The target was a protein of the DUF2173 family, and the binder was a 64-residue minibinder. The site consisted of an exposed β-strand edge, the loops at either end of it, and a largely hydrophobic surface formed with the neighboring helices.

Target sequence: MSISEKLDRLMRLKGAIAAGHFTADGKLVEYKGPLTKELAEMVAKMCAANSLMGTIEAESFTKISGMKWTPFLGWAVAAGEYAVCVMGNYGVFVKLSEADFNEIFKVLGEVSK

Starting binder sequence: MEIDIVLDDDDLDSLEAAVKAFSKAAEKVREASGGKPYVVIVLITENGEPFISAPGIKIRVRRR

Computed backbone of the complex, before any changes:
């Protein structure tokens, strides 16, 4: 499945506004949705930074606590009327009122393989 | 402020539990915000307890 086809699957989720693929160091590869390229690039940096922070936190908490928090899989943030959901190097912006987060993370898990 | 999230389902793995807790927390925090800015974050791991945070709000997640 191509990146474009993976993003199309994300865009078909209920409430989806935009979807993107980015590198681990925050470079935008491809996106779909009504965002300017500048905003999409800024979001890609934010998503990669959050994923790195989550990875480090899961590893650190595992070492400090003796509990197993690894591997880190992904994250979501809800703010205002929207949520952003990330797994692997794929993200989707959704309207909070329309989102089915179980389905969102199932599709994210499938496309991020 | 304090919000309690109860997960009634048996056999949820770590991802399913985190996602369900996030969905419930996001709804409750948004309703409680009354239109003011808010944020809810979840970190999802394969084996850990759900980590959910919202500034100024204590969130408890319990299994039933």
């Amino acid at each position: 499945m191509s990146i474009s086809e993976k993003l199309d699957r994300l865009m078909r989720l209920k409430g989806a506004i935009a979807a993107g693929h980015f590198t681990a160091d925050g470079k935008l590869v491809e996106y779909k949705g009504p965002l300017t390229k500048e905003l999409a690039e800024m979001v890609a940096k934010m998503c990669a930074a959050n994923s790195l922070m989550g990875t480090i936190e899961a590893e650190s908490f595992t070492k400090i606590s003796g509990m197993k928090w690894t591997p880190f899989l992904g994250w979501a943030v809800a703010a205002g009327e929207y949520a952003v959901c990330v797994m692997g190097n794929y993200g989707v912006f959704v309207k909070l009122s329309e989102a089915d987060f179980n389905e969102i993370f199932k599709v994210l898990g499938e496309v991020s393989k | 402020m304090e919000i309690d999230i109860v997960l009634d389902d048996d056999d949820l793995d770590s991802l399913e539990a985190a996602v369900k807790a996030f969905s419930k927390a996001a709804e409750k925090v948004r309703e409680a915000s009354g239109g003011k800015p808010y944020v809810v974050i979840v970190l999802i791991t394969e084996n850990g307890e759900p980590f959910i945070s919202a500034p100024g709000i204590k969130i408890r997640v319990r299994r039933r």

Every structure here was computed rather than measured, and each change in binding reflects how a predictive model judged that variant's interface.

In the starting design, the binder's second strand paired with the target's edge strand through backbone hydrogen bonds, from Val40 to target Ala78, Val42 to target Ala76, and Ile44 to target Leu73 and Gly74. The binder's first helix lay alongside, presenting Leu15, Val19 and Phe22 to the hydrophobic surface and Arg30 to target Glu81. Each step was made on the working design, meaning the best one so far, and compared with it.

The first step combined Phe22Lys in the helix with Ile41Leu in the second strand, and predicted affinity fell sharply. Phe22 had rested against target Ala76, Val77, Ala78 and Phe101, while Ile41 had touched target Val77. The variant could not be placed reliably on the target, so its contacts were unknown. Putting a charge where an aromatic ring had covered nonpolar surface was a likely cost, although the leucine may have contributed.

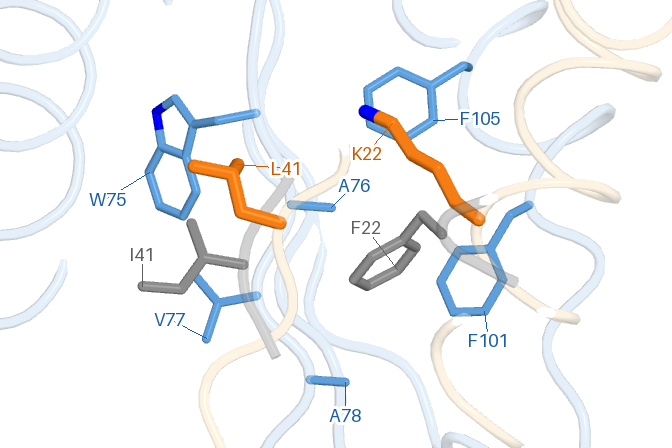
Phe22Lys and Ile41Leu laid onto the earlier design's pose near target Ala76, Val77, Ala78 and Phe101, with old side chains in gray, new ones in orange and target residues in blue. Each close-up shows one of several predicted models, with close polar atoms joined by dashes; only those that persist from model to model count as bonds in the text.

With Phe22Val and the strand mutation Val40Phe, predicted affinity also dropped steeply. Again no dependable binding mode emerged. Valine probably could not fill the space left by the ring, and a phenylalanine at position 40 may have crowded the backbone pairing with target Ala78, but the two effects could not be separated.

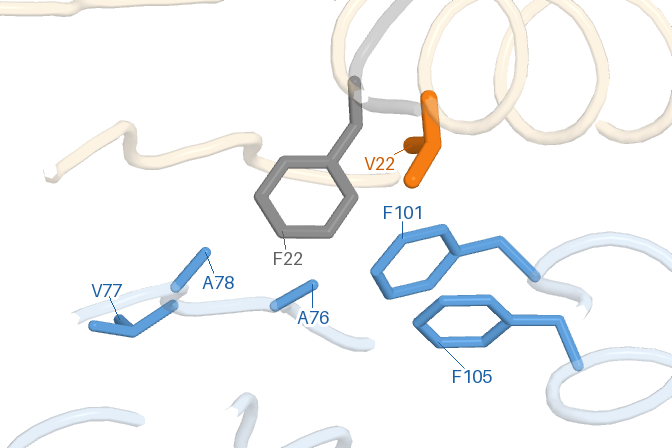
Phe22Val, shown with target Ala76, Val77, Ala78 and Phe101.

Thr45Ile, at the end of the binder's second strand, lowered predicted affinity. The threonine had hydrogen-bonded to the backbone of target Trp69 and lain against both that residue and target Phe72. Isoleucine keeps the branch at the β-carbon but adds bulk and has no hydroxyl, which may have suited this loop poorly. The modelled complex was too uncertain to say more.

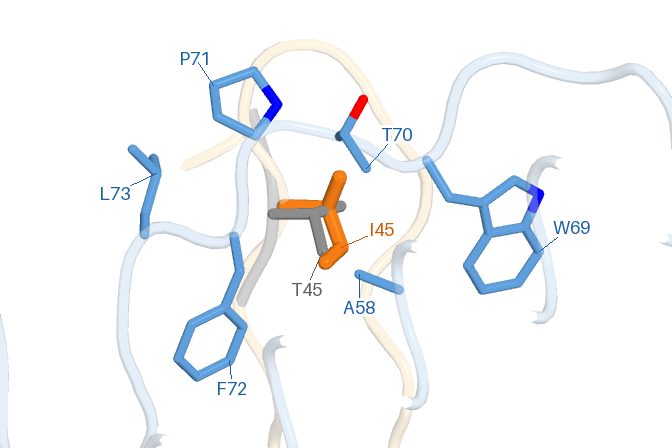
Thr45Ile beside the target loop bearing Trp69, Thr70, Pro71 and Phe72.

Thr45Met, at the same position, raised predicted affinity. Methionine gave up the hydrogen bond too, yet it stayed against target Trp69 and Phe72 and reached target Ala58, while binder Leu43 lost touch with target Gly54 and Glu57. A flexible, unbranched chain could plausibly settle beside these rings in a way isoleucine could not. Met45 entered the working design.

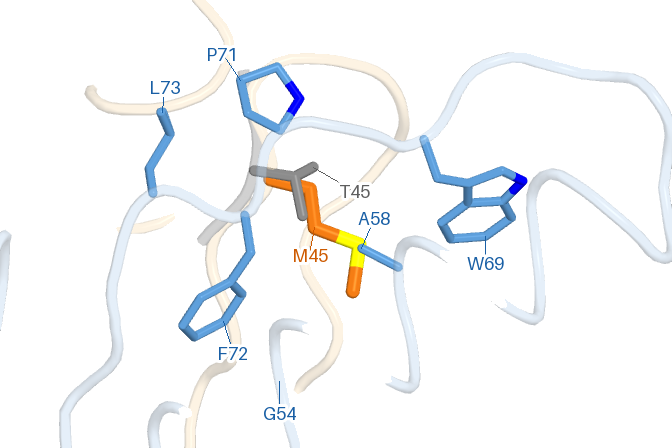
Thr45Met among target Ala58, Trp69 and Phe72.

Next came Ile44Leu in the pairing strand, and predicted affinity fell. The backbone bonds to target Leu73 and Gly74 survived, as did packing against target Gly74 and Phe105, but packing against Leu73 did not. Binder Leu15 also parted from target Phe105, and binder Asn47 lost its hydrogen bond to the backbone of target Thr70. Since the two side chains are isomers, shape seemed to matter here beyond simple hydrophobicity.

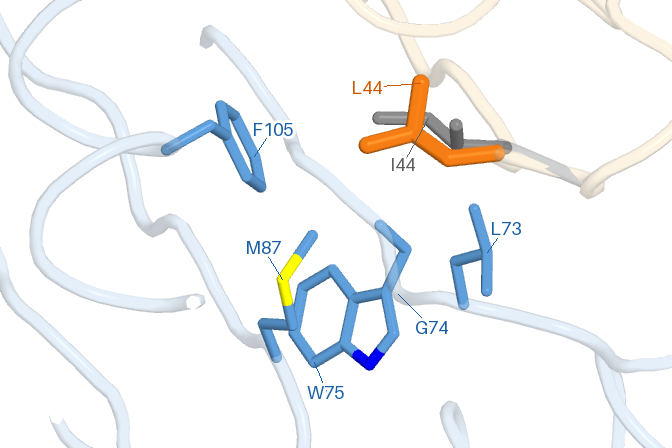
Ile44Leu with target Leu73, Gly74 and Phe105.

The helix mutation Leu15Phe brought predicted affinity down. The ring met the same target residues as the leucine, Met87 and Phe105, so its extra bulk found no new partner. The bond from binder Asn47 to target Thr70 disappeared, but the local contacts offered no clear explanation.

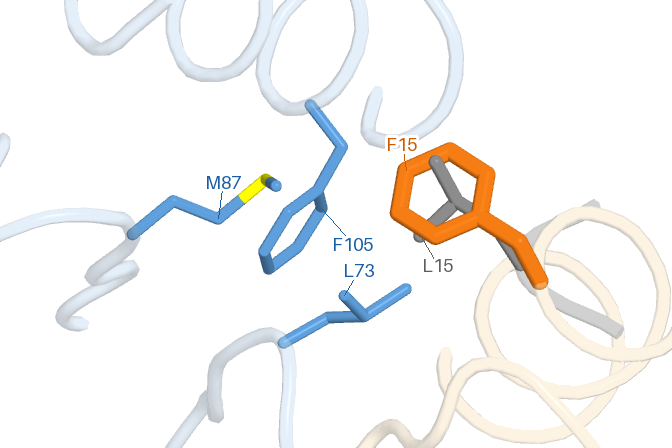
Leu15Phe near target Leu73, Met87 and Phe105.

When Ala26Val in the helix was paired with Ile41Gln in the strand, predicted affinity rose. Ala26 had only grazed target Ala78 and Leu96, whereas valine sat properly against both. Gln41 preserved the contact with target Val77 and added a hydrogen bond to target Asn50. Filling a small nonpolar gap and supplying a polar partner were both reasonable sources of the gain, and neither was tested alone. Both mutations were carried forward.

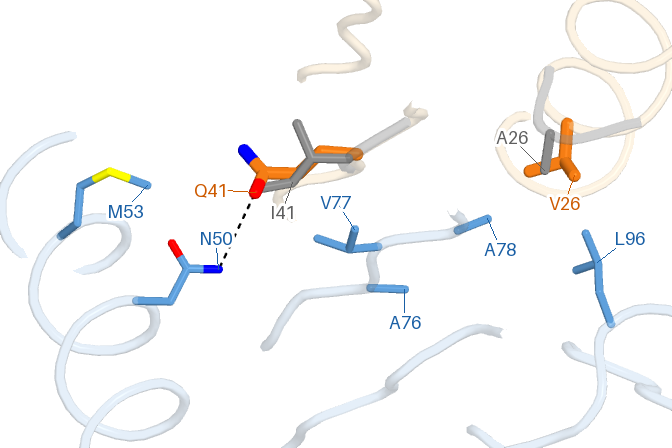
Ile41Gln and Ala26Val with target Asn50, Val77, Ala78 and Leu96.

Tyr38Ser, in the loop before the second strand, came together with Met45Ile, and predicted affinity fell a long way. Tyr38 had covered target Ala79 and Gly80. Serine lost that packing, although it made a backbone hydrogen bond with Gly80, to which binder Arg30 now bonded as well. Ile45 remained against target Trp69 and Phe72 but exchanged target Ala58 for Thr70. Isoleucine had already fared poorly here, and removing the tyrosine ring may have compounded the loss.

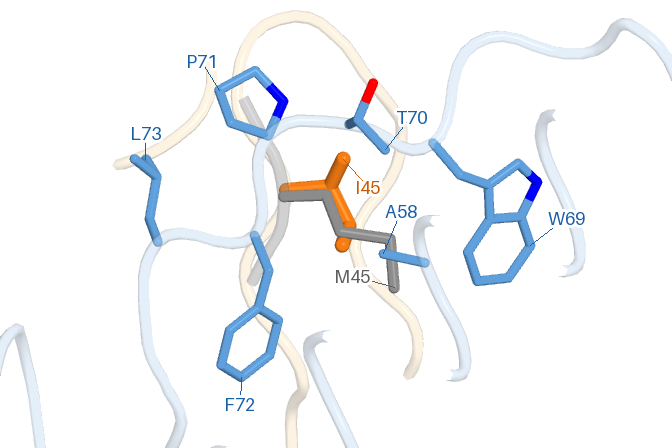
Met45Ile with target Ala58, Trp69, Thr70 and Phe72.

Val19Ala in the helix came together with Met45Thr, and predicted affinity rose. Ala19 retained the valine's target neighbors, Phe101, Asn102 and Phe105, and binder Ala18 now met Phe105 in place of binder Leu15. Thr45 touched only target Trp69, giving up Ala58 and Phe72. Because threonine had earlier ranked below methionine, the alanine may have helped by letting the helix sit closer, though this step did not isolate it. The working design took on both Ala19 and Thr45.

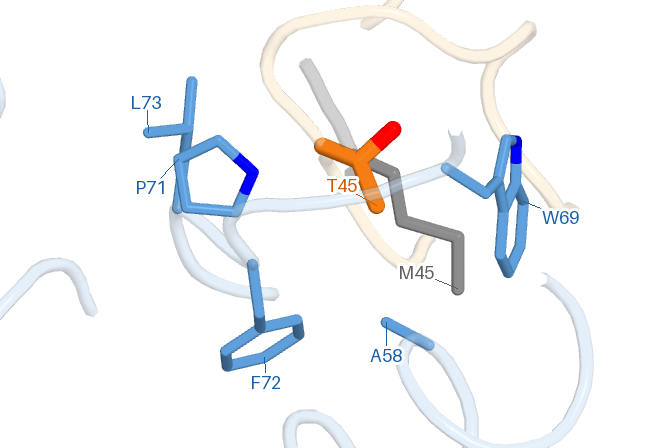
Met45Thr alongside target Ala58, Trp69 and Phe72.

Two helix mutations, Ala19Ser and Phe22Val, produced a large fall in predicted affinity. Ser19 hydrogen-bonded to the backbone of target Phe101 but left target Phe105, as did binder Ala18. Val22 still reached target Ala76 and Phe101 but no longer Val77 or Ala78, and binder Val42 stopped packing against target Ala76. New contacts from binder Val40 to target Ala78 and binder Glu49 to target Trp69 apparently could not offset the thinning of the hydrophobic center.

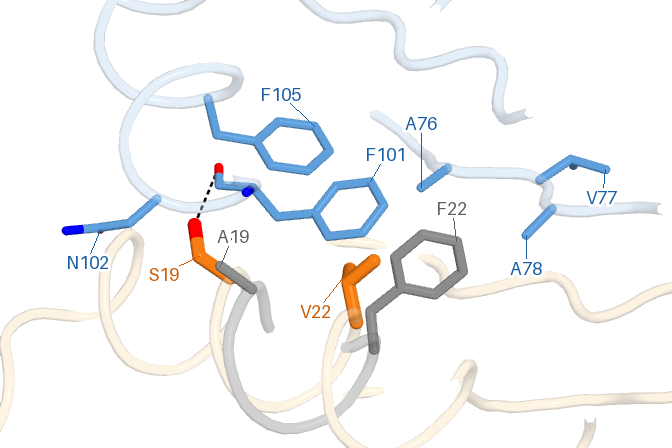
Phe22Val and Ala19Ser with target Ala76, Ala78, Phe101, Asn102 and Phe105.

Thr45Ser on its own increased predicted affinity. Serine stayed against target Trp69 and formed the hydrogen bond to its backbone that threonine had made in the starting design but lacked in this background. Removing the methyl group probably freed the hydroxyl to find a better geometry. Both serine and methionine had now beaten threonine in direct comparisons, suggesting that this position preferred no β-branch. Ser45 was kept.

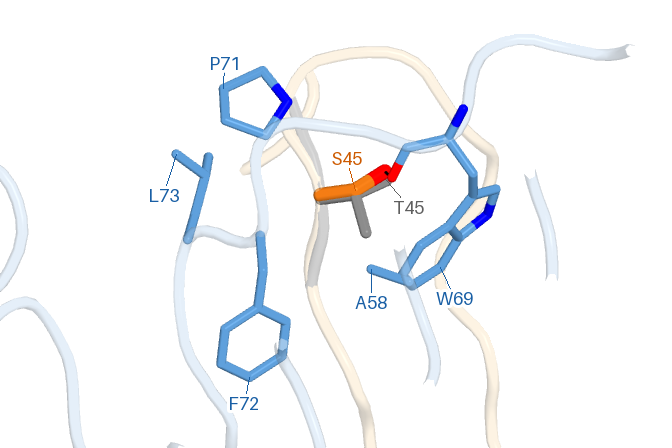
Thr45Ser next to target Trp69, Pro71 and Phe72.

The following step joined Arg30Val in the helix to Val42Ile in the strand, and predicted affinity declined. Arg30 had formed a salt bridge with target Glu81 and leaned on target Leu96, while the short, neutral valine made no consistent contact. Ile42 engaged target Ala76 much as valine had. Binder Ile44 picked up target Trp75, but Ser45 and Asn47 lost their hydrogen bonds to the target loop, and Asn47 left target Lys68. Either the missing charge pair or the loosened loop could have been responsible.

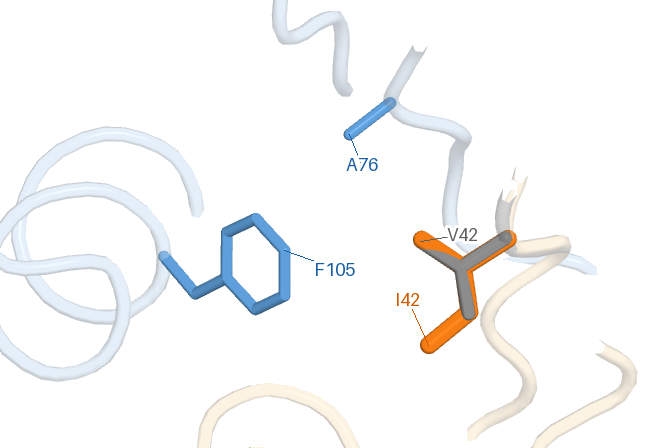
Val42Ile with target Ala76 and Phe105.

Val42Met with Ile44Thr, both in the pairing strand, sent predicted affinity sharply down. Their backbone hydrogen bonds held, but Met42 shifted its packing from target Ala76 to Phe105, and Thr44 kept only target Gly74, losing its packing against Leu73 and Phe105. Binder Ala18 and Ala19 came away from target Phe105 and Arg30 from target Leu96, although Leu43 gained target Trp75. The methionine may have displaced the helix while the smaller, polar threonine left nonpolar surface uncovered.

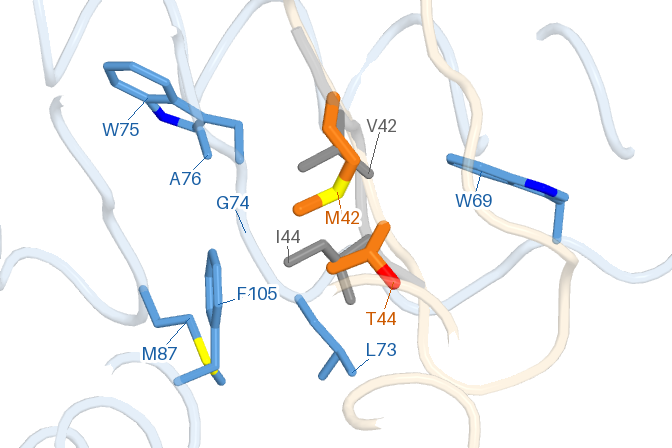
Ile44Thr and Val42Met with target Leu73, Gly74, Ala76 and Phe105.

Leu15Phe was tried again on the updated working design, and predicted affinity fell. In this background the leucine touched target Met87 and Phe105, and the ring added target Leu73 and Gly109, while binder Ser45 lost its bond to target Trp69. In both backgrounds, then, phenylalanine coincided with a broken hydrogen bond at the target loop, hinting that its bulk disturbed the end of the pairing strand.

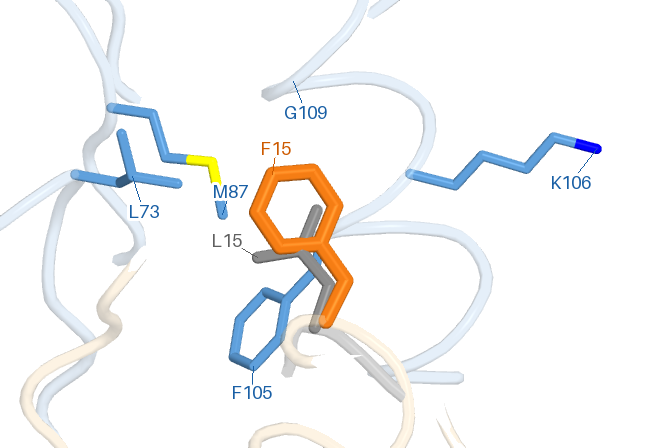
Leu15Phe with target Leu73, Met87, Phe105 and Gly109.

After Val40Ile, near the beginning of that strand, predicted affinity was lower. Isoleucine kept the backbone bond with target Ala78 and now packed against it too. Binder Leu43 gained target Gly54, and Ile44 gained target Trp75 and Met87. At the far end, however, Ser45 and Asn47 lost their bonds to target Trp69 and Thr70, and Asn47 lost target Lys68. The added packing seemed to be worth less than a well-seated loop.

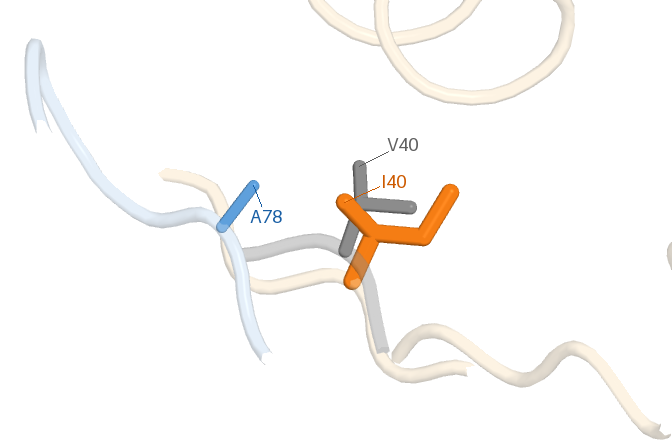
Val40Ile beside target Ala78.

Combining Phe22Trp with Gln41Phe caused a steep drop in predicted affinity. Trp22 kept all the phenylalanine's partners and extended to target Phe105. Phe41 lay against target Trp75 and Val77 but could not hydrogen-bond to target Asn50. Binder Leu43 and Ile44 again gained target Gly54 and Trp75 respectively, and the bond from Ser45 to target Trp69 again broke. Overfilling and lost polar interactions were both possible causes.

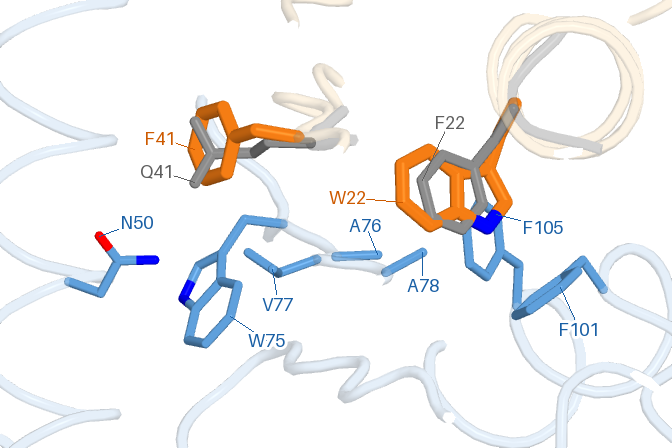
Phe22Trp and Gln41Phe with target Asn50, Trp75, Val77, Phe101 and Phe105.

Asn47His, in the loop after the second strand, left predicted affinity essentially unchanged. Histidine stayed against target Lys68 without the hydrogen bond to the backbone of target Thr70. That bond was therefore probably dispensable by itself, and its earlier disappearances may have signalled a wider shift. The working design retained Asn47.

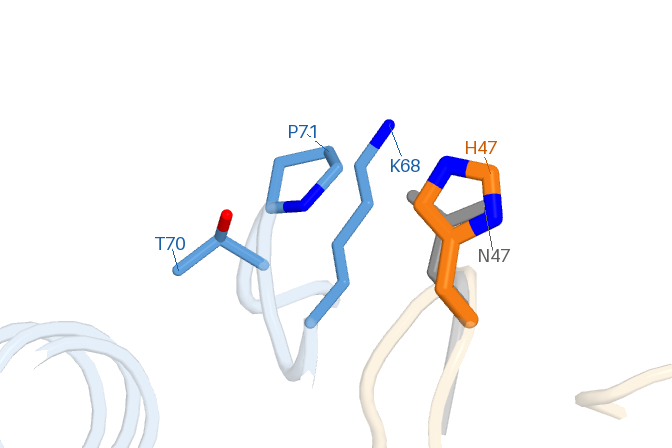
Asn47His near target Lys68, Thr70 and Pro71.

The best design overall was the one reached with Thr45Ser, which differed from the start by Val19Ala, Ala26Val, Ile41Gln and Thr45Ser. Its predicted affinity was far above that of the starting design, and its interface was modelled with confidence.

Final binder sequence: MEIDIVLDDDDLDSLEAAAKAFSKAVEKVREASGGKPYVVQVLISENGEPFISAPGIKIRVRRR

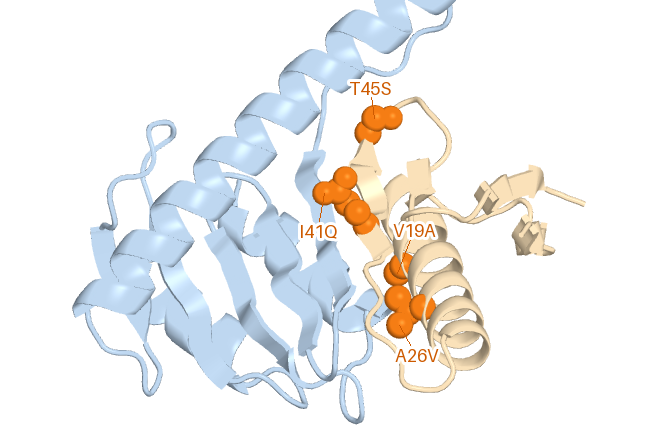
The whole final complex, with the target in pale blue, the binder in pale orange and the side chains changed by Val19Ala, Ala26Val, Ile41Gln and Thr45Ser as orange spheres.

Taken together, the predictions favored a binder that paired a strand with the target's edge from Leu73 to Ala78 and fitted its side chains closely around that pairing. On the strand, this meant valines at 40 and 42, isoleucine at 44 against target Leu73 and Phe105, and a glutamine at 41 able to reach target Asn50. Position 45 did best without a β-branch, with serine bonding to the backbone of target Trp69. On the helix, the favored set was leucine at 15, a small alanine at 19, phenylalanine at 22, valine at 26 and arginine at 30 opposite target Glu81, with binder Tyr38 covering the nearby target loop. The preferences at 15, 40, 44 and 45 had support from single mutations, while the rest came from pairs and were less certain.

The predictions disfavored every variant that replaced Phe22, along with extra bulk at 15, 40 or 42, leucine or threonine at 44, and isoleucine at 45. Larger side chains often added contacts while predicted affinity fell, so extra packing looked a poor trade whenever it cost the binder's Ser45 its hydrogen bond to the target loop.